# A nanobody against a Lactobacillus PRD domain protein

The target is a PRD domain protein from Lactobacillus, or possibly one domain of it: MKVELYKEFQKYIAKSNYKDELRRVMVYVVSLIHQNKLHPSDIETQILGNHLSEMVNRAKNGKKLEKVDKKIFAKVSQQSLEMSQQVVDFIDNNIGKIAESEKYVLSIHFENMKLD

The starting nanobody, numbered sequentially along its chain: QVQLQESGGGLVQAGGSLRLSCAASGHTLRIGTIGWFRQAPGKEREFVGAINLIFGRTSYADSVKDRFTISRDNAKNTVYLEMNNLKPEDTAVYYCAALRPGYSGELRAENADYWGQGTQVTVSS

Here is the predicted structure of the unmutated complex.
């Protein structure tokens, strides 16, 4: 099925040093958002686009996101954590290794899409 | 919905100390950064300092950076502003403000998503 990227994602692709990698991650993430029946606002897609661009940059350059206190994420739903794990696994397998903390930080973005 | 409630303001003599609190409630996962601004009569609202709640990193305006400290208590969803060696020019209404997670750039008055109602700090000479 054809996946159309959010308009807010296009500016991050245009600015990226890793356009092909970022586009592949973004296509995967949009597909996950649709499968999980989430409906992000334009602001949420703008913030997510920036975050995904930073994740790809860290993966390509071997940079590791700082460790986080997992208790901060205790209220994040299992759905949001699972979506985030899938994105982390996709990046790990197709682009480069990234830190476990990426799962937790990304999950906030999906969780906030569930809030009104 | 996020609500921010400041407390701890009051009157203090120059050289003294106060601790302000900013208690957050509601959808607190929508908060990535909490910070403090202040506004003296007839002046623009100015940045005082902020803390990133995910990584714990703090930043401060140059005018306060040796005297003010921001800390947090995640269990209480509360951020503190410890103000030491207070000067009359620190007299202002102090506001806490919050920015959602993952926002590009620093917390500024123009981009804050949530605001408290303010607490008065008065420093007498």
């Amino acid at each position: 099925m054809k996946v159309e990227l959010y308009k807010e994602f296009q500016k991050y692709i245009a600015k990226s040093n890793y356009k092909d990698e970022l586009r592949r991650v973004m296509v995967y993430v949009v597909s996950l958002i649709h499968q999980n029946k989430l409906h992000p606002s334009d602001i949420e897609t703008q913030i997510l686009g920036n975050h995904l661009s930073e994740m790809v940059n860290r993966a390509k350059n071997g940079k590791k996101l700082e460790k986080v206190d997992k208790k901060i994420f205790a209220k994040v739903s299992q759905q949001s954590l699972e979506m985030s794990q899938q994105v982390v696994d996709f990046i790990d397998n197709n682009i480069g290794k990234i830190a476990e903390s990426e799962k937790y930080v990304l999950s906030i973005h999906f969780e906030n899409m569930k809030l009104d | 919905q996020v609500q921010l409630q400041e407390s701890g303001g009051g009157l203090v003599q120059a050289g003294g100390s106060l601790r302000l609190s900013c208690a957050a409630s509601g959808h607190t996962l929508r908060i990535g950064t909490i910070g403090w601004f202040r506004q003296a009569p007839g002046k623009e609202r100015e940045f005082v300092g902020a803390i990133n709640l995910i990584f714990g990193r703090t930043s401060y305006a140059d005018s306060v950076k040796d005297r003010f400290t921001i800390s947090r208590d995640n269990a209480k969803n509360t951020v503190y502003l410890e103000m030491n060696n207070l000067k009359p020019e620190d007299t202002a209404v102090y506001y806490c403000a919050a920015l959602r997670p993952g926002y590009s750039g620093e917390l500024r008055a123009e981009n804050a998503d949530y605001w408290g109602q303010g607490t008065q700090v008065t420093v007498s000479s």

All structures and binding changes described here are computed predictions for each variant, not measurements.

## The CDR loops around target I108

Under F55→L/R100→Y/P101→I, predicted affinity for the target drops sharply. In the starting binder, F55 of CDR2 lies against target L65, E66 and V68, while R100 and P101 of CDR3 rest on target I47 and I108, respectively. The mutant cannot be placed reliably on the target, so its contacts are unknown and no single mutation can be blamed. The starting design remains the parent sequence, on which the next mutant is built.

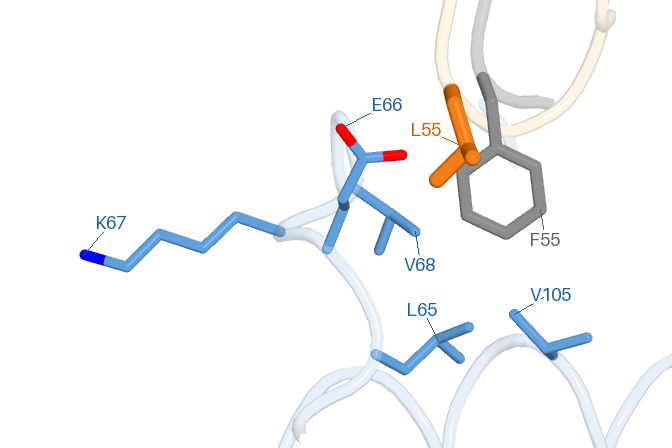
F55→L near target L65, E66 and V68, with the old side chain gray, the new one orange and target residues blue. Here and below, any dashes link polar atoms that lie close in one sampled model; the text goes by what most predictions agree on, which may be fewer bonds.

Comparing L29→I/F55→W/P101→Y with the parent sequence, the advantage in predicted binding goes to the mutant. Binder I29 keeps target V76 and picks up I108, giving up K75 and a backbone hydrogen bond to N112. The larger ring of W55 retains the phenylalanine's partners and also reaches target V105. Y101 still covers target I108, but adds packing and a hydrogen bond with H109, a pairing that proline's side chain cannot offer.

Elsewhere, binder N74 gains contact with target I72, and binder R100 leaves target I47. Broader nonpolar coverage and the new hydrogen bond plausibly account for the gain. All three mutations are carried forward.

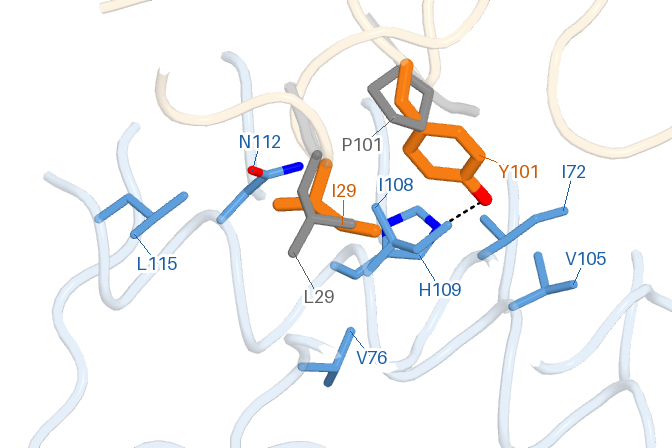
L29→I and P101→Y among target V76, I108, H109 and N112.

In the L53→V/R57→L/Y101→N mutant, interaction with the target is predicted to be strongly disfavoured. Binder L53 only grazes target I72, but R57 forms a salt bridge with target E66 that leucine cannot make. Asparagine also lacks the ring that Y101 lays over target I108 and H109. These are likely costs, although no dependable bound structure emerges to show them. The parent sequence stands.

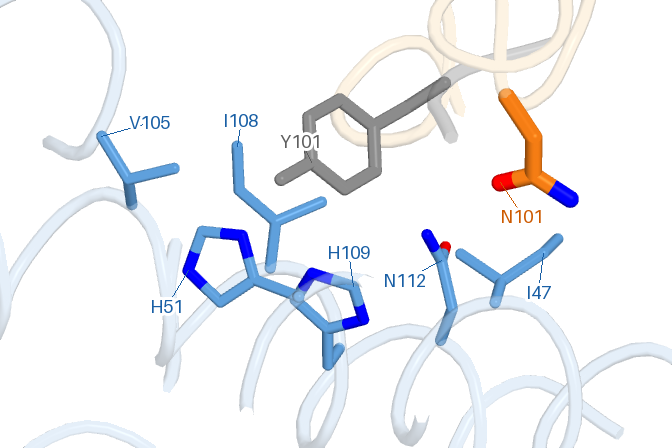
Y101→N, overlaid on the parent's pose, near target I108, H109 and N112.

With I29→L/I54→V/W55→G applied, binding is expected to be greatly reduced. Binder L29 recovers its backbone hydrogen bond to target N112 but loses V76, and binder V54 settles on target V68, which I54 only skims. Glycine leaves just a faint contact with target E66 where W55 spans L65, E66, V68 and V105. Binder Y101 also switches its hydrogen bond from target H109 to the backbone of V105. Removal of the large ring is a plausible cause, though not isolated, and none of the mutations is kept.

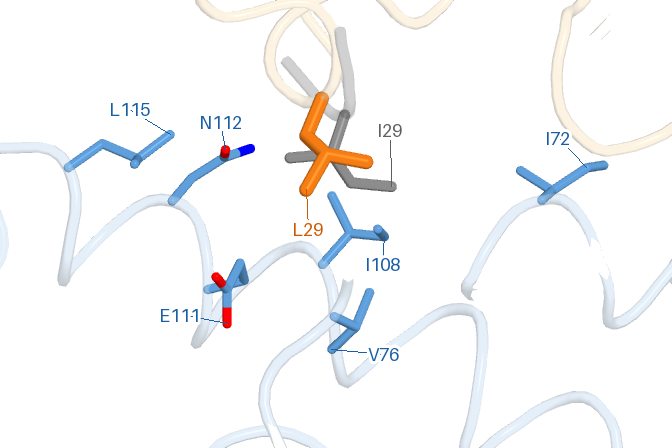
I29→L beside target V76, I108 and N112.

## Positions beside the contact surface

Once T28→V/I31→L/L99→K is introduced, the modelled interaction is strengthened. None of these binder positions touches the target consistently, before or after, but Y103 of CDR3 now rests against target I47. The mutations may act by adjusting how CDR1 and CDR3 are held, though the contacts do not reveal which one matters. This mutant becomes the parent sequence.

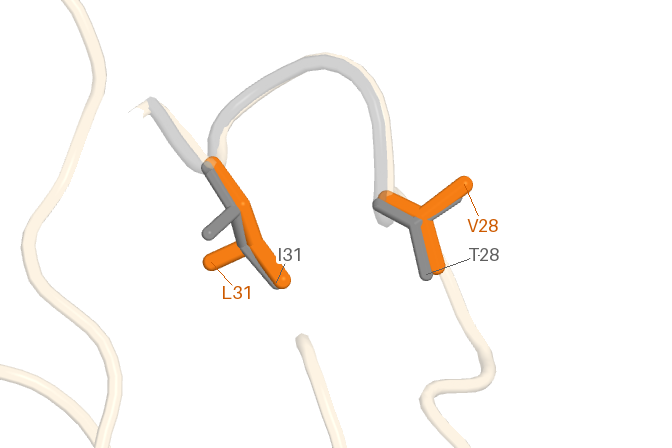
T28→V and I31→L, with no target residue near enough to draw.

## Aromatic and charged contacts

Under R30→L/I54→T/Y103→E, computed affinity falls steeply. In the parent, R30 lies along target L115, hydrogen-bonds to its backbone and pairs with the negative charge of D116. A leucine side chain can supply neither polar interaction. Threonine adds polarity where I54 meets target I108, and glutamate puts a charge where Y103 meets target I43 and I47. Each is a conceivable mismatch, but the mutant's position on the target is unresolved. It is set aside.

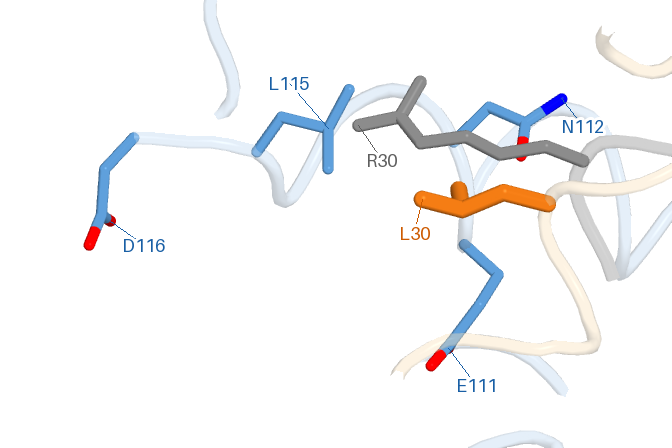
R30→L near target E111, N112, L115 and D116.

Between I54→V/W55→D/Y103→F and the parent sequence, predicted binding favours the parent by a wide margin. Valine trims the side chain facing target I108, and phenylalanine removes the hydroxyl from the ring on target I43 and I47. Aspartate is the most drastic change, replacing a broad ring with a small acid beside the target's own acidic E66. Lost packing and repulsion are reasonable guesses, with no trustworthy complex to check them against. The parent is retained.

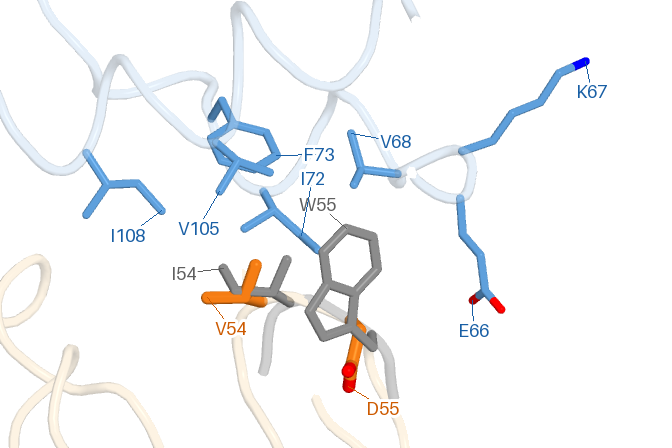
W55→D and I54→V near target E66, V68, V105 and I108.

For I54→V/R57→N/Y101→A, association with the target is expected to be heavily disfavoured. All three side chains shrink. Neutral asparagine cannot replace the salt bridge to target E66, alanine has no hydroxyl for target H109, and binder positions 54 and 101 both offer less surface to target I108. No convincing binding arrangement is found, so these possible costs cannot be separated. The mutations are dropped.

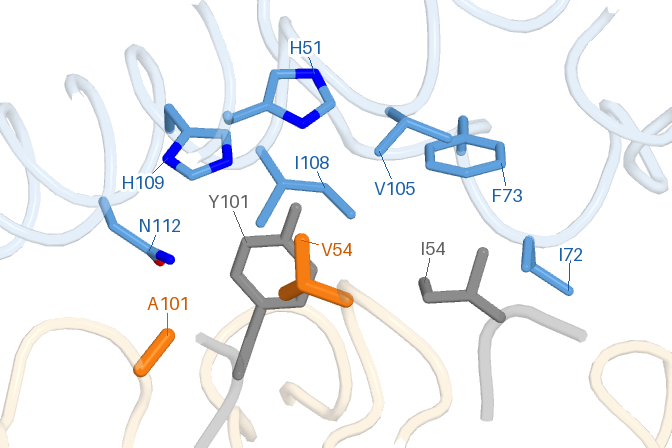
Y101→A and I54→V around target V105, I108 and H109.

With H27→I/Y101→T/Y103→K in place, predicted binding is much weaker. Binder I27 still meets target L115, but T101 holds only target I108, losing H109, and K103 holds target I47, losing I43. The rearrangement spreads: binder I29 and I54 both leave target I108, the latter moving to V105, and binder R30 loses its hydrogen bond to target L115. New hydrogen bonds from W55 to the target backbone at E66 and K67 apparently do not compensate. The parent sequence is unchanged.

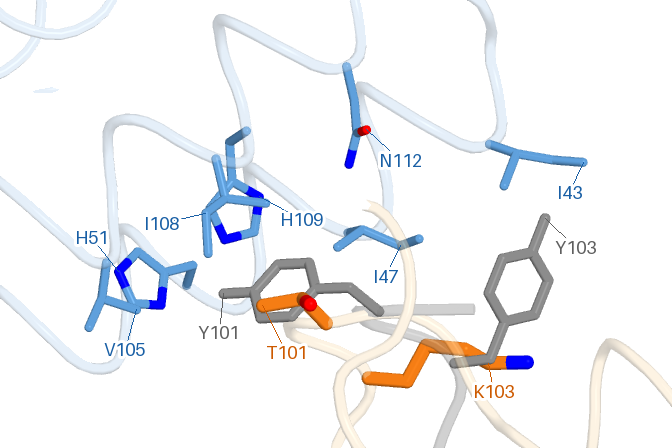
Y101→T and Y103→K near target I43, I47, I108 and H109.

## CDR3 and the neighbouring loops

Once S104→P is made, the predicted interaction becomes stronger. Neither serine nor proline at this CDR3 position keeps up a contact with the target, so contacts do not explain the gain. Proline restricts backbone rotation and may steady the loop carrying Y101 and Y103, lowering the cost of ordering it on binding. The mutation joins the parent sequence.

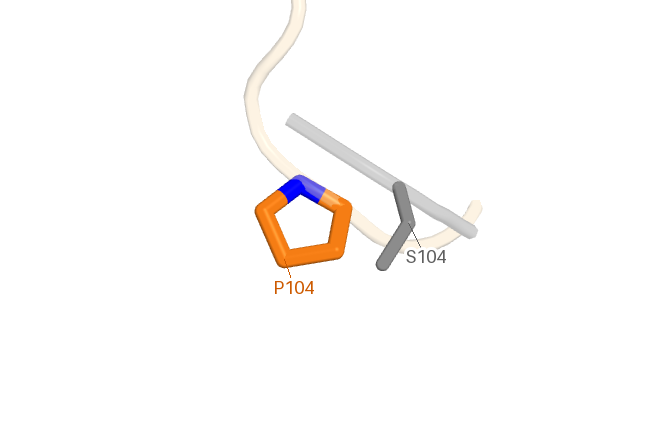
S104→P, with no target residue within drawing distance.

Under Y101→S, modelled affinity goes down markedly. Serine keeps a hydroxyl and finds a hydrogen bond with target N112, but loses the tyrosine's packing on I108 and H109 and its hydrogen bond to H109. Binder R30 also lets go of the backbone of target L115. This single mutation suggests that a hydroxyl is not enough without the reach and surface of the ring. Y101 stays.

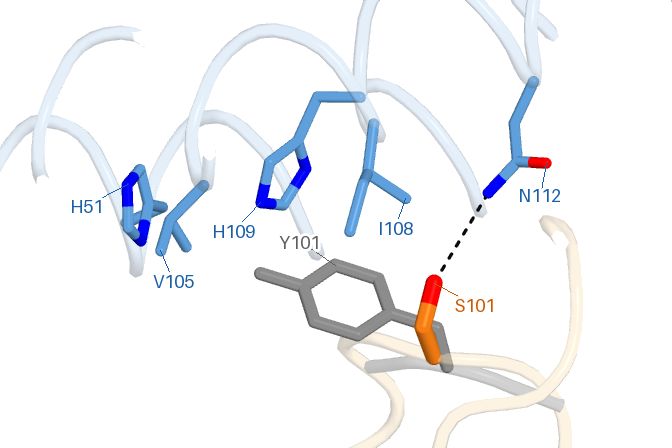
Y101→S beside target I108, H109 and N112.

Setting L53→I against the parent sequence gives roughly a tie in predicted binding. Both isomers make only glancing contact with target I72. Moving a branch on so peripheral a CDR2 side chain seems to matter little, and the parent keeps L53.

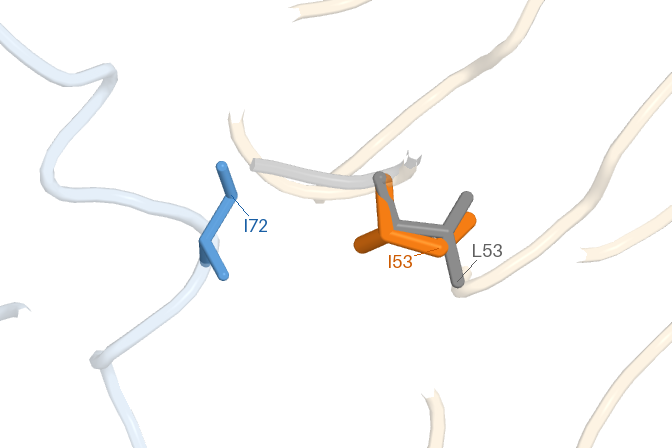
L53→I next to target I72.

In the H27→I/I29→W/Y103→M mutant, the computed interaction is strongly disfavoured. In the parent, H27 leans on target L115, I29 fits against target V76, I108 and E111, and Y103 covers target I43 and I47. Tryptophan may be too bulky for the place I29 occupies, and flexible methionine may substitute poorly for a flat ring. The bound geometry is too uncertain to test either idea, and the mutant is not kept.

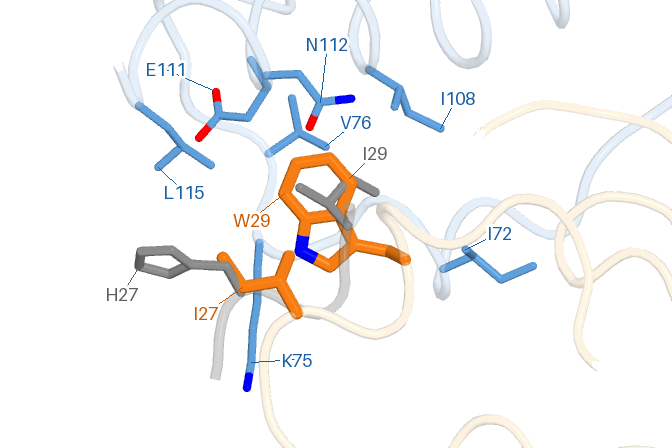
I29→W and H27→I near target V76, I108, E111 and L115.

## The target helix bearing V105, I108 and H109

With Y101→V applied, binding is predicted to be substantially reduced. Valine preserves nonpolar contact with target I108 but no longer engages H109. Binder I54 also comes away from target I108, and R30 from target L115, while W55 gains a hydrogen bond to the backbone of target K67. A small hydrophobic group thus appears insufficient here, and its effects extend to the other loops. The parent keeps its tyrosine.

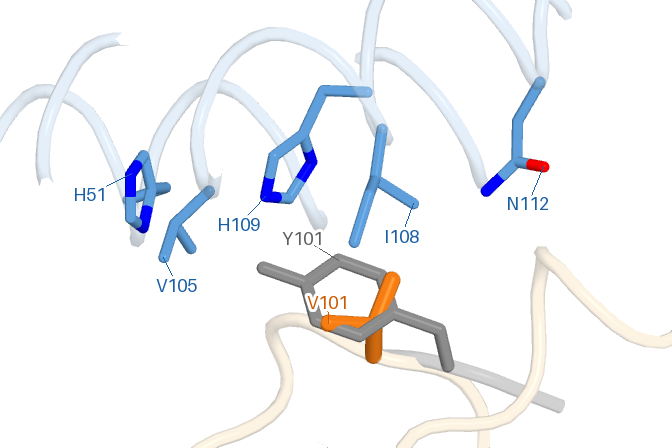
Y101→V facing target V105, I108 and H109.

Once Y101→P restores the starting residue, the modelled interaction is severely undermined. Proline merely brushes target I47, I108, H109 and N112, with neither the tyrosine's close packing nor its hydrogen bond. Because this reversion changes nothing else, it supports the inference that P101→Y contributes to the earlier gain from three mutations. It is not carried forward.

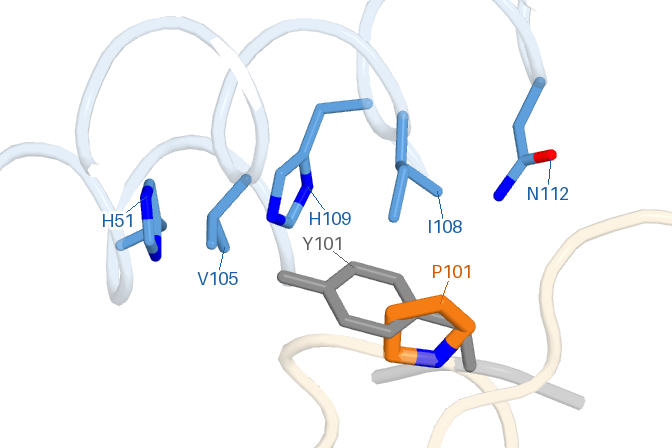
Y101→P among target H51, I108, H109 and N112.

Under L53→M/I54→L/Y101→Q, expected affinity declines sharply. Binder M53, like leucine, hardly reaches target I72. L54 rests on target V105 instead of I108, and Q101 retains target I108 but makes no hydrogen bond to H109 despite its amide. The result agrees with the single mutations of Y101, although the CDR2 changes may add to the loss. The parent sequence stands.

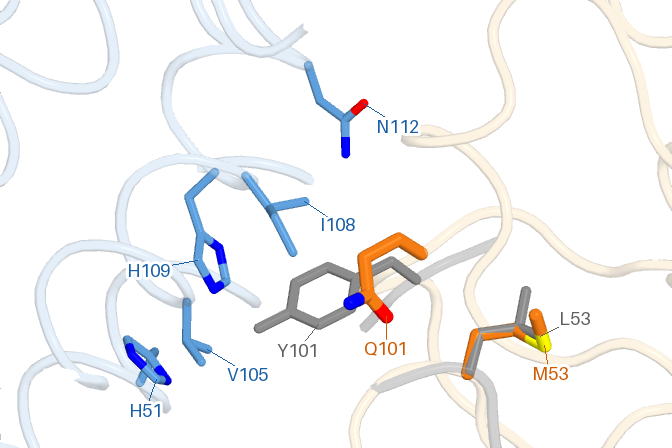
Y101→Q and L53→M, shown with target V105, I108 and H109.

When I54→W is compared with the parent sequence, the parent has a large advantage in predicted binding. Tryptophan keeps target I108, adds F73 and V105, and forms a main-chain hydrogen bond with the backbone of D69. Binder W55 gains a hydrogen bond to the backbone of target E66 but loses V105, and framework N74 loses its hydrogen bond to target D69. Binder Y101 picks up target I47 and trades its hydrogen bond with H109 for one with N112.

The bulky ring seems to win its contacts by shifting its neighbours from more favourable ones, so added contact need not mean a better fit. The mutation is not adopted.

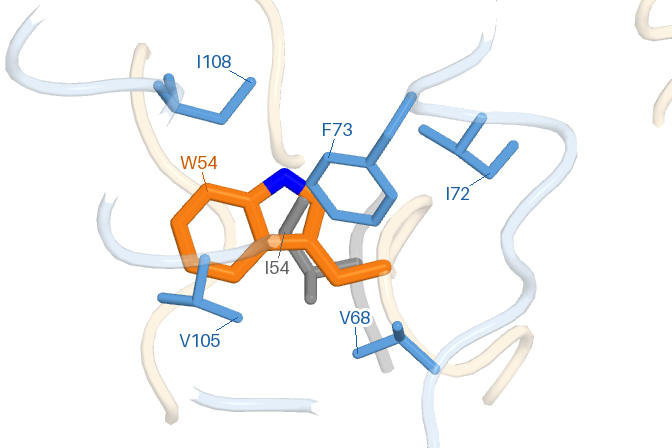
I54→W among target V68, I72, F73, V105 and I108.

## The interface as a whole

The best design overall carries T28→V/L29→I/I31→L/F55→W/L99→K/P101→Y/S104→P. It is predicted to bind far better than the starting nanobody, and its interface is modelled with confidence.

Its sequence is: QVQLQESGGGLVQAGGSLRLSCAASGHVIRLGTIGWFRQAPGKEREFVGAINLIWGRTSYADSVKDRFTISRDNAKNTVYLEMNNLKPEDTAVYYCAAKRYGYPGELRAENADYWGQGTQVTVSS

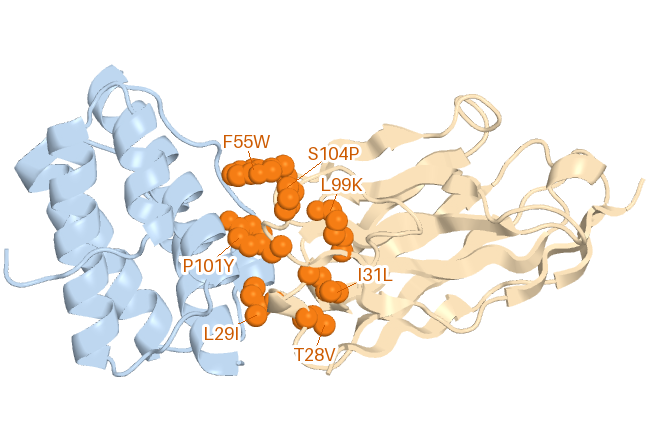
The final complex, with the target pale blue, the binder pale orange and side chains that differ from the start as orange spheres.

The predictions favour a binder that surrounds target I108 with I29, I54 and Y101. The evidence is clearest for tyrosine at 101, which combines ring packing with a hydrogen bond to target H109. Medium-sized aliphatic side chains suit binder positions 29 and 54.

The surrounding preferences are less certain, since they come from combined mutations. They are a broad aromatic at binder position 55, spanning target L65, E66, V68 and V105, a tyrosine at 103 over target I43 and I47, and arginines at 30 and 57 for target D116 and E66, respectively. Binder H27 on target L115 and N74 on target D69 and I72 complete the interface. Away from direct contact, the predictions favour binder P104 and, as a group, V28, L31 and K99, while position 53 accepts leucine or isoleucine.

The clearest things to avoid are a smaller, non-aromatic residue at binder position 101 and the bulk of tryptophan at 54. Combinations that remove the ring at 55, the tyrosine at 103 or either arginine are also predicted to bind much less well.